# Nanobody changes against a LysR substrate-binding domain protein

Target, a LysR substrate-binding domain-containing protein from Hyphomicrobiales: MVSLEREYDGTVRTFAIKDHSLFERLTPTGSTYELLNKFTSGKWTSGDVAFVISYALHGPSREVLQHQKIMSRMKIGVFSHPLWSPVPHLIYSPHPDVVATVSKAPGNYAPIAVDILTELIFGAGASVEADDE

Starting binder, a 122-residue nanobody: QVQLQESGGGLVQAGGSLRLSCAASGNISSNDLLGWYRQAPGKERELVAGIRGGTSTAYADSVKGRFTISRDNAKNTVYLQMNSLKPEDTAVYYCAVIKLGSGVRASFPNYWGQGTQVTVSS

Modelled complex:
């Protein structure tokens, strides 16, 4: 889980990712580590920035949440029977306002995406062991 | 503001081991990500291993189980223990820092060392 505050488009906003596993499956490669590597190797795109920022500002879409509910019920075993229709591939589309904002100056927002991904992969939660030293 | 100096590179036979060291100085917080990157000739730079807060680590899939990153806070030094080395591990290895909350349009990572050559012969 990540929660951090950064200035975004002139206003301080809260960026949060509550379910790392769900977010990771939605990335193009299925790996948040590889997404971070894409940023730190200079291969990131405006779409990559918008993906991270939109998800952290707005959360999963209604379609993603409904897909997650269906998959959860199938895992309970009560719905493991083939009566359930196949579920379409999981897709996340970034919020249009975020796409518009980011596309005007993607380099201004890439640092926020890097901060979010770093907190997600390497964050230890509320531990403060380093402050005691 | 941050200075990084790598050491421990060299020539080693396949299957061998090396330990890289990165002496760090300057303003580095527990929030910052310290990492090892590598770049082979004609290839793009990749994040091999990262450490944050002394205990939170992550690795590229290609090195999991073979490489271990660690930090000695007393010496302000980051290590990369490389075991079971393969010819494809041949690269220049860079120590690097990502400063979280920089908020500026900048290259990532924010600070780099000079690099140390690792060559693994078959």
């Amino acid at each position: 889980m990540v929660s951090l505050e950064r200035e975004y488009d002139g206003t301080v906003r809260t960026f949060a990712i509550k379910d790392h596993s769900l977010f990771e499956r939605l990335t193009p490669t299925g790996s948040t580590y590889e997404l971070l590597n894409k940023f730190t190797s200079g291969k990131w795109t405006s779409g990559d920035v918008a993906f991270v920022i939109s998800y952290a500002l707005h959360g999963p879409s209604r379609e993603v949440l409904q897909h997650q509910k269906i998959m959860s019920r199938m895992k309970i075993g009560v719905f493991s029977h083939p009566l359930w229709s196949p579920v379409p591939h999981l897709i996340y589309s970034p919020h249009p306002d975020v796409v518009a904002t980011v596309s005007k100056a993607p380099g201004n927002y890439a640092p926020i995406a890097v901060d979010i991904l770093t907190e997600l992969i390497f964050g230890a939660g509320a531990s403060v062991e380093a402050d005691d030293e | 503001q941050v200075q990084l100096q790598e050491s421990g590179g060299g020539l080693v036979q396949a299957g061998g081991s090396l330990r890289l060291s990165c002496a760090a100085s300057g303003n580095i917080s527990s929030n910052d990500l310290l990492g090892w990157y590598r770049q082979a000739p004609g290839k793009e730079r990749e994040l091999v291993a990262g450490i944050r807060g002394g205990t939170s680590t992550a690795y590229a899939d290609s090195v999991k189980g073979r490489f271990t990153i660690s930090r000695d806070n007393a010496k302000n030094t980051v290590y990369l223990q490389m075991n079971s080395l393969k010819p494809e591990d041949t690269a220049v290895y860079y120590c690097a820092v990502i400063k979280l909350g920089s908020g500026v349009r900048a290259s990532f990572p924010n600070y780099w060392g000079q690099g140390t050559q690792v060559t693994v012969s078959s």

The site is mostly helical. Target Y33, N37 and T40 meet the nanobody's framework, while target P111, V114, D115, T118, E119 and F122 face its CDR loops, offering nonpolar surface interrupted by acidic side chains. Numbering is sequential along each chain and follows no antibody scheme.

All structures here are predicted, and every verdict on binding is computed from them, not measured. Each candidate is built on the baseline, the best design up to that point, and compared with it.

## G101D

Binder G101, in CDR3, hydrogen-bonds through its backbone to target D115. With G101D, the binder is predicted to grip the target worse, and the change is dropped.

The aspartate keeps that bond and forms a salt bridge with target R6, but it also brings a negative charge close to D115. Repulsion, or the loss of glycine's flexibility, may outweigh the new bridge.

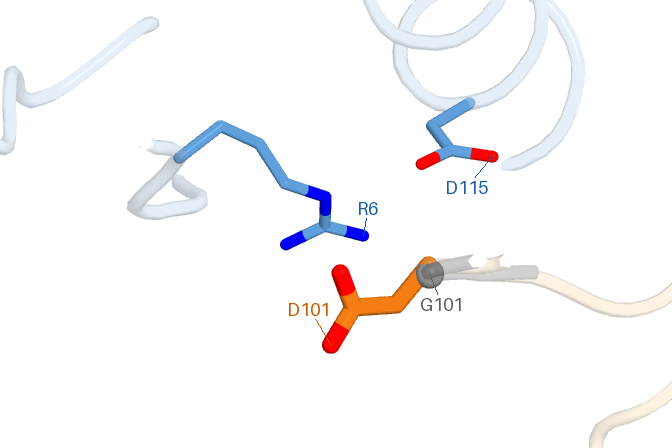
G101D beside target R6 and D115, with the old side chain gray, the new one orange and target residues blue. Here and below, any dashes link polar atoms that lie close in one sampled model; the text counts only contacts that most of the models share.

## T57P

Binder T57, in CDR2, only grazes target F122. If the binder takes on T57P, its engagement with the target will likely be impaired, so threonine stays.

The proline makes no lasting contact. Binder R52 gains a hydrogen bond to the backbone of target G123, but binder S56 no longer rests against F122. Proline's rigid ring probably disturbs how the neighboring residues sit.

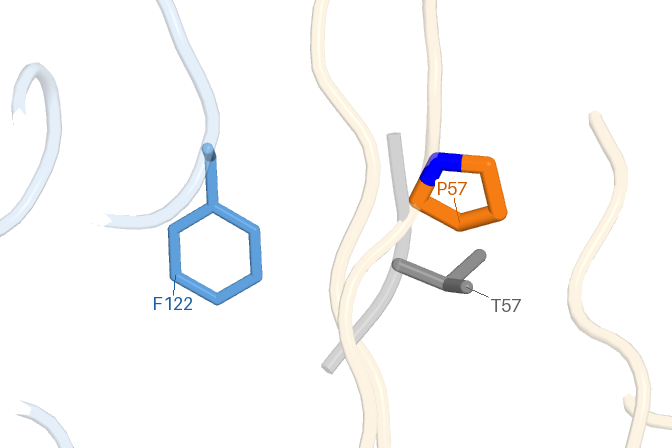
T57P with target F122.

## T57S + L100W

Binder T57 brushes target F122, and binder L100, in CDR3, lies against target T118 and E119. Summary for T57S + L100W: a neutral change in predicted binding. Neither is kept.

The serine brushes F122 as before. The tryptophan spreads across target L4, R6, D115 and T118 and hydrogen-bonds to the D115 backbone, but leaves E119. Binder R52 adds contact with target T118 and a hydrogen bond to the G123 backbone. There seems to be room for a large ring at 100, though the effects of the two changes cannot be separated.

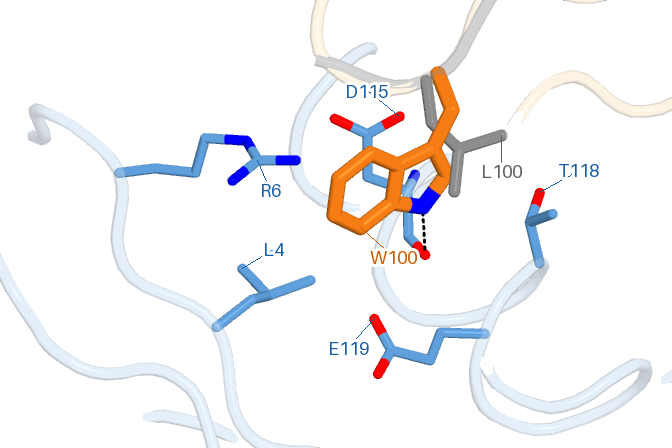
L100W among target L4, R6, D115, T118 and E119.

## L100D

Binder L100 puts a nonpolar side chain against target T118 and E119. Benchmarked against the baseline, the L100D variant ranks far lower for predicted binding and is discarded.

No reliable placement of the binder emerges, so its contacts are unknown. A plausible cause is that aspartate removes the nonpolar cover and sets a negative charge near target D115 and E119.

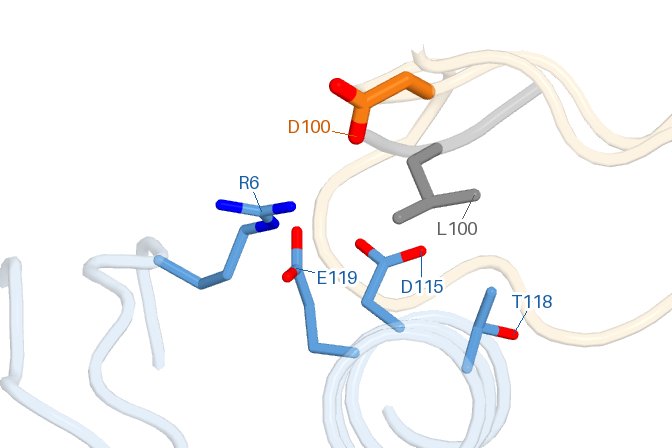
L100D, with the variant overlaid on the baseline's pose, near target R6, D115, T118 and E119.

## F108M

Binder F108, in CDR3, sits against target T40, P111 and V114. According to the prediction, F108M makes the binder better at holding the target, and this candidate becomes the baseline.

Methionine keeps P111 and V114 and gives up T40, so added contact does not explain the gain. A flexible nonpolar chain may fit this patch more easily than a rigid ring.

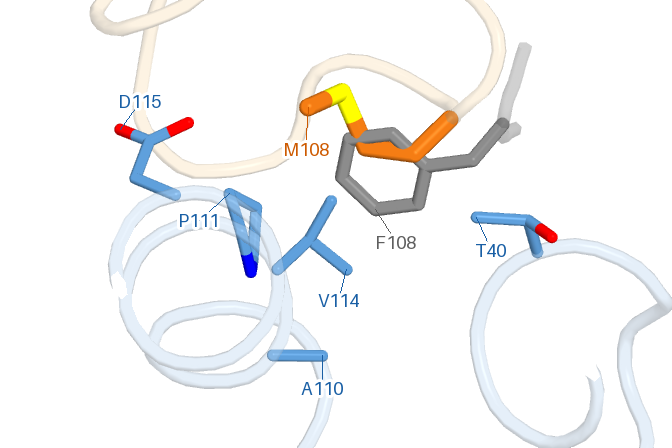
F108M with target T40, A110, P111, V114 and D115.

## N31R

Binder N31, in CDR1, makes only glancing contact with target E119. With N31R, the binder is expected to grip the target about the same, and asparagine stays.

The arginine forms no salt bridge with E119 and ends up near the like charge of target R6. The position is probably peripheral enough for this to matter little.

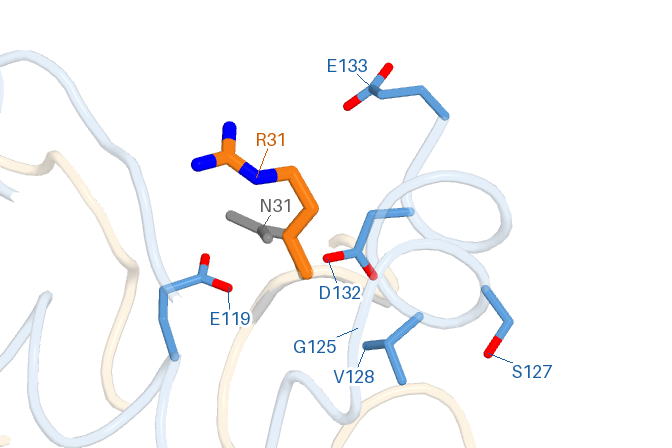
N31R with target E119, G125, S127, V128, D132 and E133.

## N31I + G50F

Binder N31 skims target E119, and binder G50, in CDR2, skims target F122. If the binder takes on N31I + G50F, its engagement with the target will likely be severely impaired. Both are dropped.

The prediction settles on no trustworthy arrangement of the two proteins. A phenyl ring in place of glycine could crowd F122, but this pair alone cannot show which change is responsible.

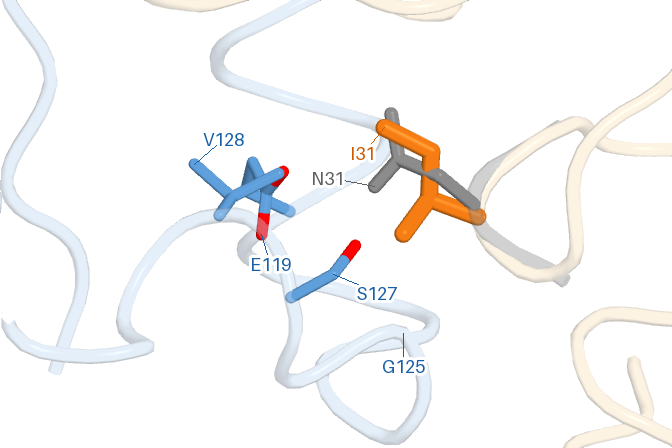
N31I, with the variant overlaid on the baseline's pose, near target E119, G125, S127 and V128.

## M108Y + P109F

In CDR3, binder M108 contacts target P111 and V114, and binder P109 contacts target T40. Summary for M108Y + P109F: no real change in predicted binding. The baseline stands.

The binder shifts on the target. The tyrosine hydrogen-bonds to target W44 and the F39 backbone and lies against A110, P111 and V114, while the phenylalanine finds no stable partner. Binder V104 reaches target R6 and V12 and forms a backbone hydrogen bond with E7. In exchange, binder L33 leaves target T118, binder Y37 stops resting on target T40, and binder R52 loses its salt bridge with target E119. Gains and losses appear to cancel.

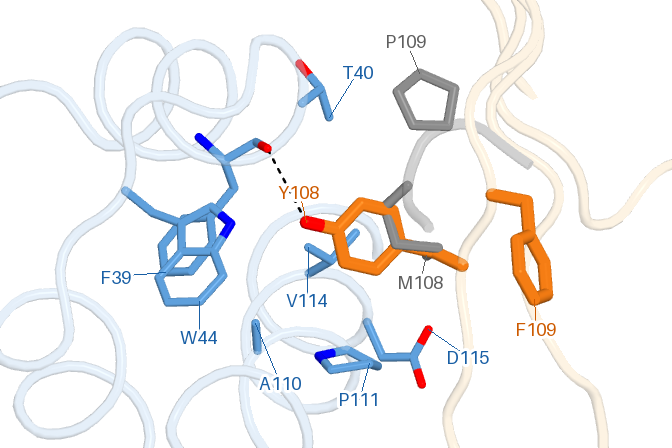
M108Y + P109F with target F39, T40, W44, A110, P111, V114 and D115.

## L33V

Binder L33, in CDR1, spans target T118 and F122. Benchmarked against the baseline, the L33V variant ranks lower for predicted binding, so leucine stays.

Valine keeps F122 but loses T118. One carbon shorter, it is probably unable to bridge the two.

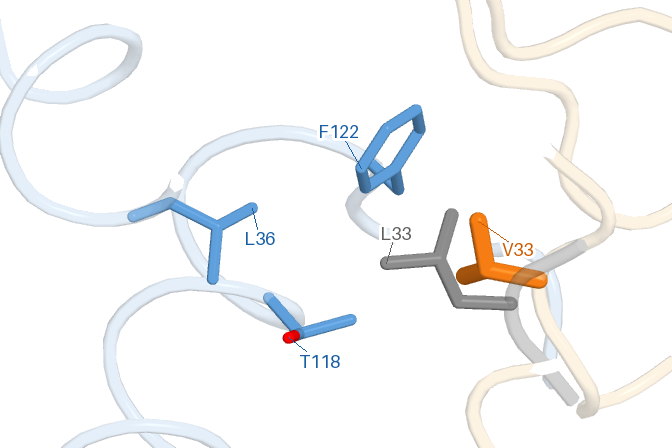
L33V with target L36, T118 and F122.

## G50L

Binder G50 has no side chain and only just meets target F122. According to the prediction, G50L makes the binder much worse at holding the target, and it is discarded.

Leucine does press against F122, yet the extra contact brings no benefit. Together with the candidate carrying G50F, this suggests that there is little room here and that bulk keeps the surfaces from seating properly.

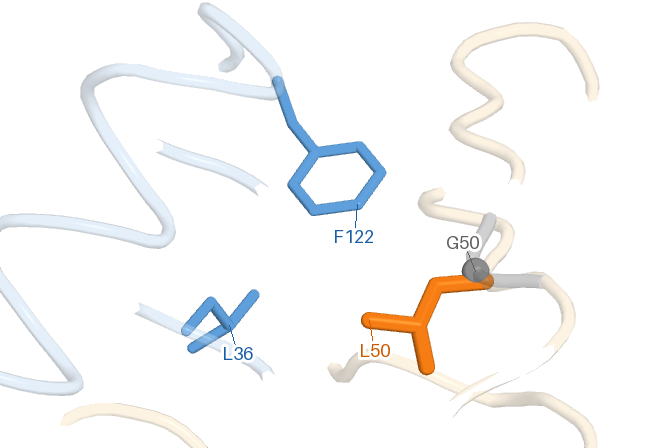
G50L with target L36 and F122.

## L100S

In the current baseline, binder L100 lies across target D115, T118 and E119. With L100S, the binder is predicted to grip the target worse, and leucine is retained.

Serine makes only faint contact with target R6 and D115. Losing a large side chain appears costly in itself, and the steeper fall with aspartate suggests that negative charge adds a further penalty.

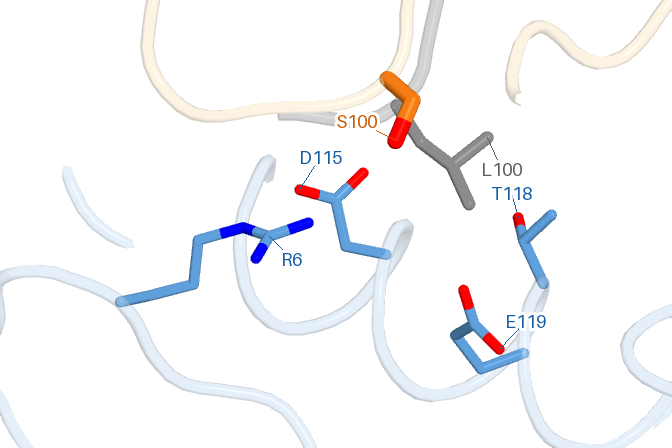
L100S with target R6, D115, T118 and E119.

## G101D

This change returns on a baseline that carries M108, where binder G101 still makes its backbone hydrogen bond to target D115. If the binder takes on G101D, its engagement with the target will likely be weakened. Glycine stays.

This time the D115 bond is lost, and the aspartate makes only a backbone hydrogen bond to target R6. The contacts differ from the earlier case, but both fit a loop that needs a small, uncharged residue beside D115.

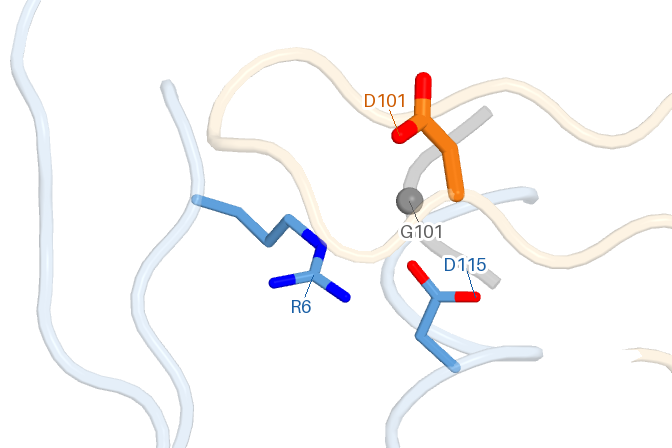
G101D with target R6 and D115.

## A58P

Binder A58, in CDR2, nestles against target Y33 and F122. Summary for A58P: a large setback in predicted binding. It is not carried forward.

Proline touches target I121 and F122 but loses Y33. Binder L47 no longer lies against target N37, and binder S56 loses its hydrogen bond to the F122 backbone. Proline restricts the backbone and lacks an amide hydrogen, so it may distort the stretch that lines up these contacts.

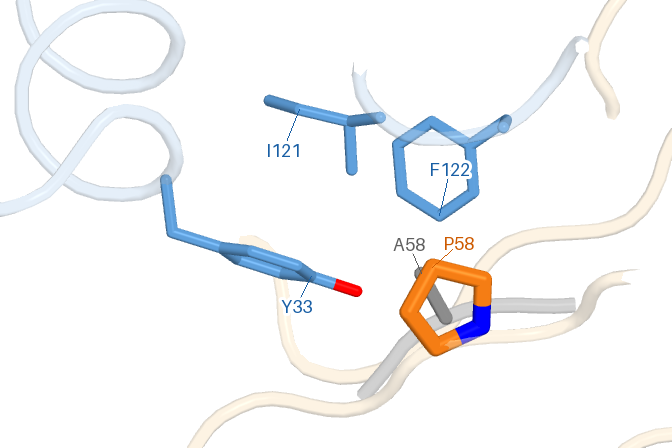
A58P, with the old binder overlaid on the new pose, near target Y33, I121 and F122.

## S107G

Binder S107, in CDR3, has no lasting contact with the target. Benchmarked against the baseline, the S107G variant ranks higher for predicted binding and becomes the new baseline.

The glycine lightly touches target F39, T40, A110, P111 and V114. Binder A106 now rests on target W44 and hydrogen-bonds to it through its backbone, while binder M108 leaves target V114 and gains G42. Glycine probably lets the loop bend closer to the target, with much of the benefit coming through its neighbors.

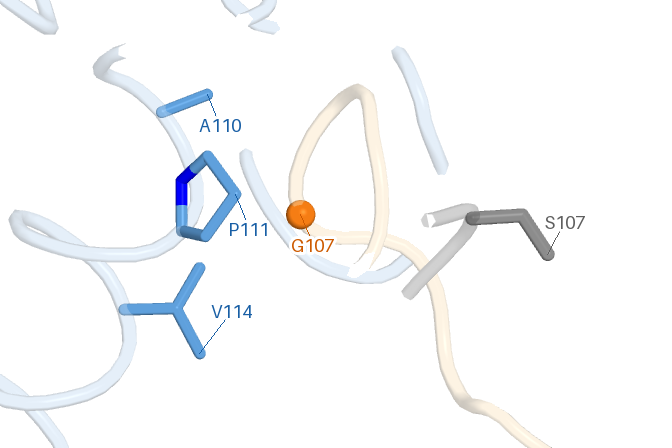
S107G, with the old binder overlaid on the new pose, near target A110, P111 and V114.

## G54S

Binder G54, in CDR2, makes no consistent contact with the target. According to the prediction, G54S makes the binder no better or worse at holding the target, and it is not kept.

Serine is equally out of reach, which probably explains why it makes no difference.

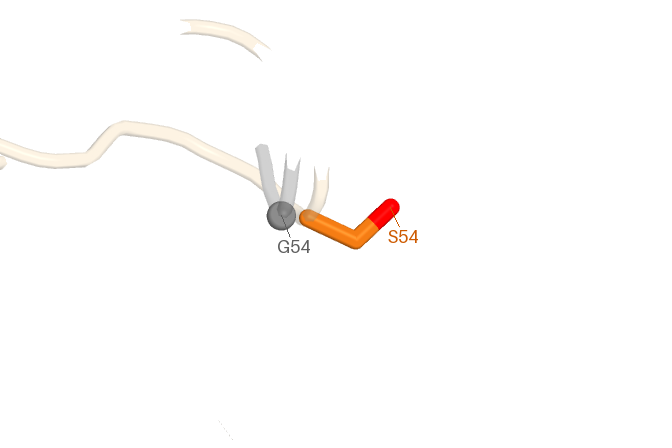
G54S, with no target residue close enough to be drawn.

## L33V

On the baseline that carries binder G107 and M108, binder L33 still contacts target T118 and F122. With L33V, this binder is expected to grip the target worse, so leucine stays.

Valine again loses T118, and binder R52 also loses contact with target A124. The repeated result supports the idea that leucine's length matters.

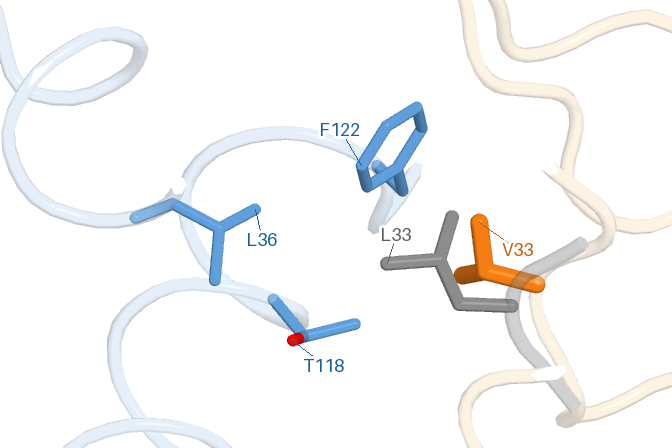
L33V with target L36, T118 and F122.

## K99R + V104N

In CDR3, binder K99 has no stable target contact, and binder V104 grazes target P111. If the binder takes on K99R + V104N, its engagement with the target will likely be enhanced. The pair enters the baseline.

The asparagine sits more fully against P111, while the arginine still has no regular target partner. Closer contact at 104 or an effect of 99 on the loop's shape could contribute, but neither change is tested alone.

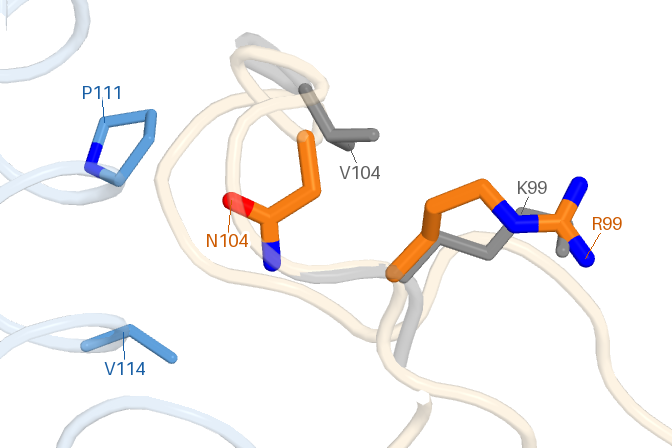
K99R + V104N with target P111 and V114.

## The resulting design

The best design overall carries K99R + V104N + S107G + F108M: QVQLQESGGGLVQAGGSLRLSCAASGNISSNDLLGWYRQAPGKERELVAGIRGGTSTAYADSVKGRFTISRDNAKNTVYLQMNSLKPEDTAVYYCAVIRLGSGNRAGMPNYWGQGTQVTVSS

It is predicted to bind far better than the starting nanobody, and its interface is modelled with confidence. All the retained changes lie in CDR3. Binder M108 now rests against target S41, and binder I98 touches target T40.

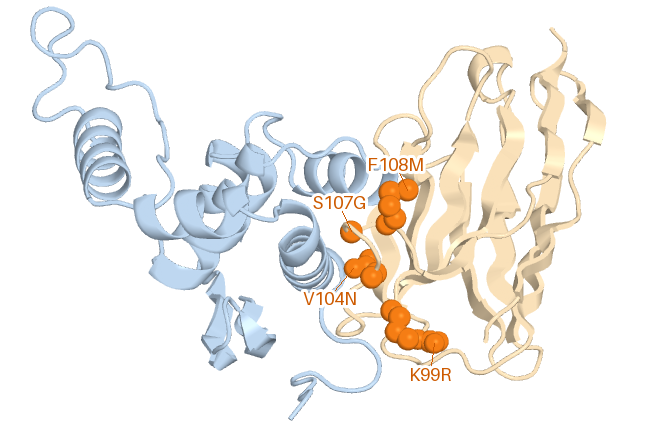
The whole final complex, with the target pale blue, the binder pale orange and side chains that differ from the start shown as orange spheres.

## What this target wants from a binder

The predictions favor a close fit around target Y33 and F122: leucine at binder 33 to reach both target T118 and F122, glycine at binder 50 and alanine at binder 58. Binder S56 bonds to the target F122 backbone, and binder R52 pairs with target E119. In the framework, binder L47, V48 and A60 make backbone hydrogen bonds to target Y33, and binder Y37 bonds to target T40. Of these positions, only 33, 50 and 58 are tested directly.

In CDR3, the predictions favor a large nonpolar side chain at binder 100 and glycine at 101, beside target D115. They also favor flexibility further along, with glycine at binder 107 and methionine over phenylalanine at 108, in a loop that lets binder A106 bond to target W44. Binder R99 and N104 are supported only as a pair.

The changes to avoid, by these predictions, are aspartate at binder 100 or 101, shorter side chains at 33 or 100, bulk at 50 and proline at 57 or 58.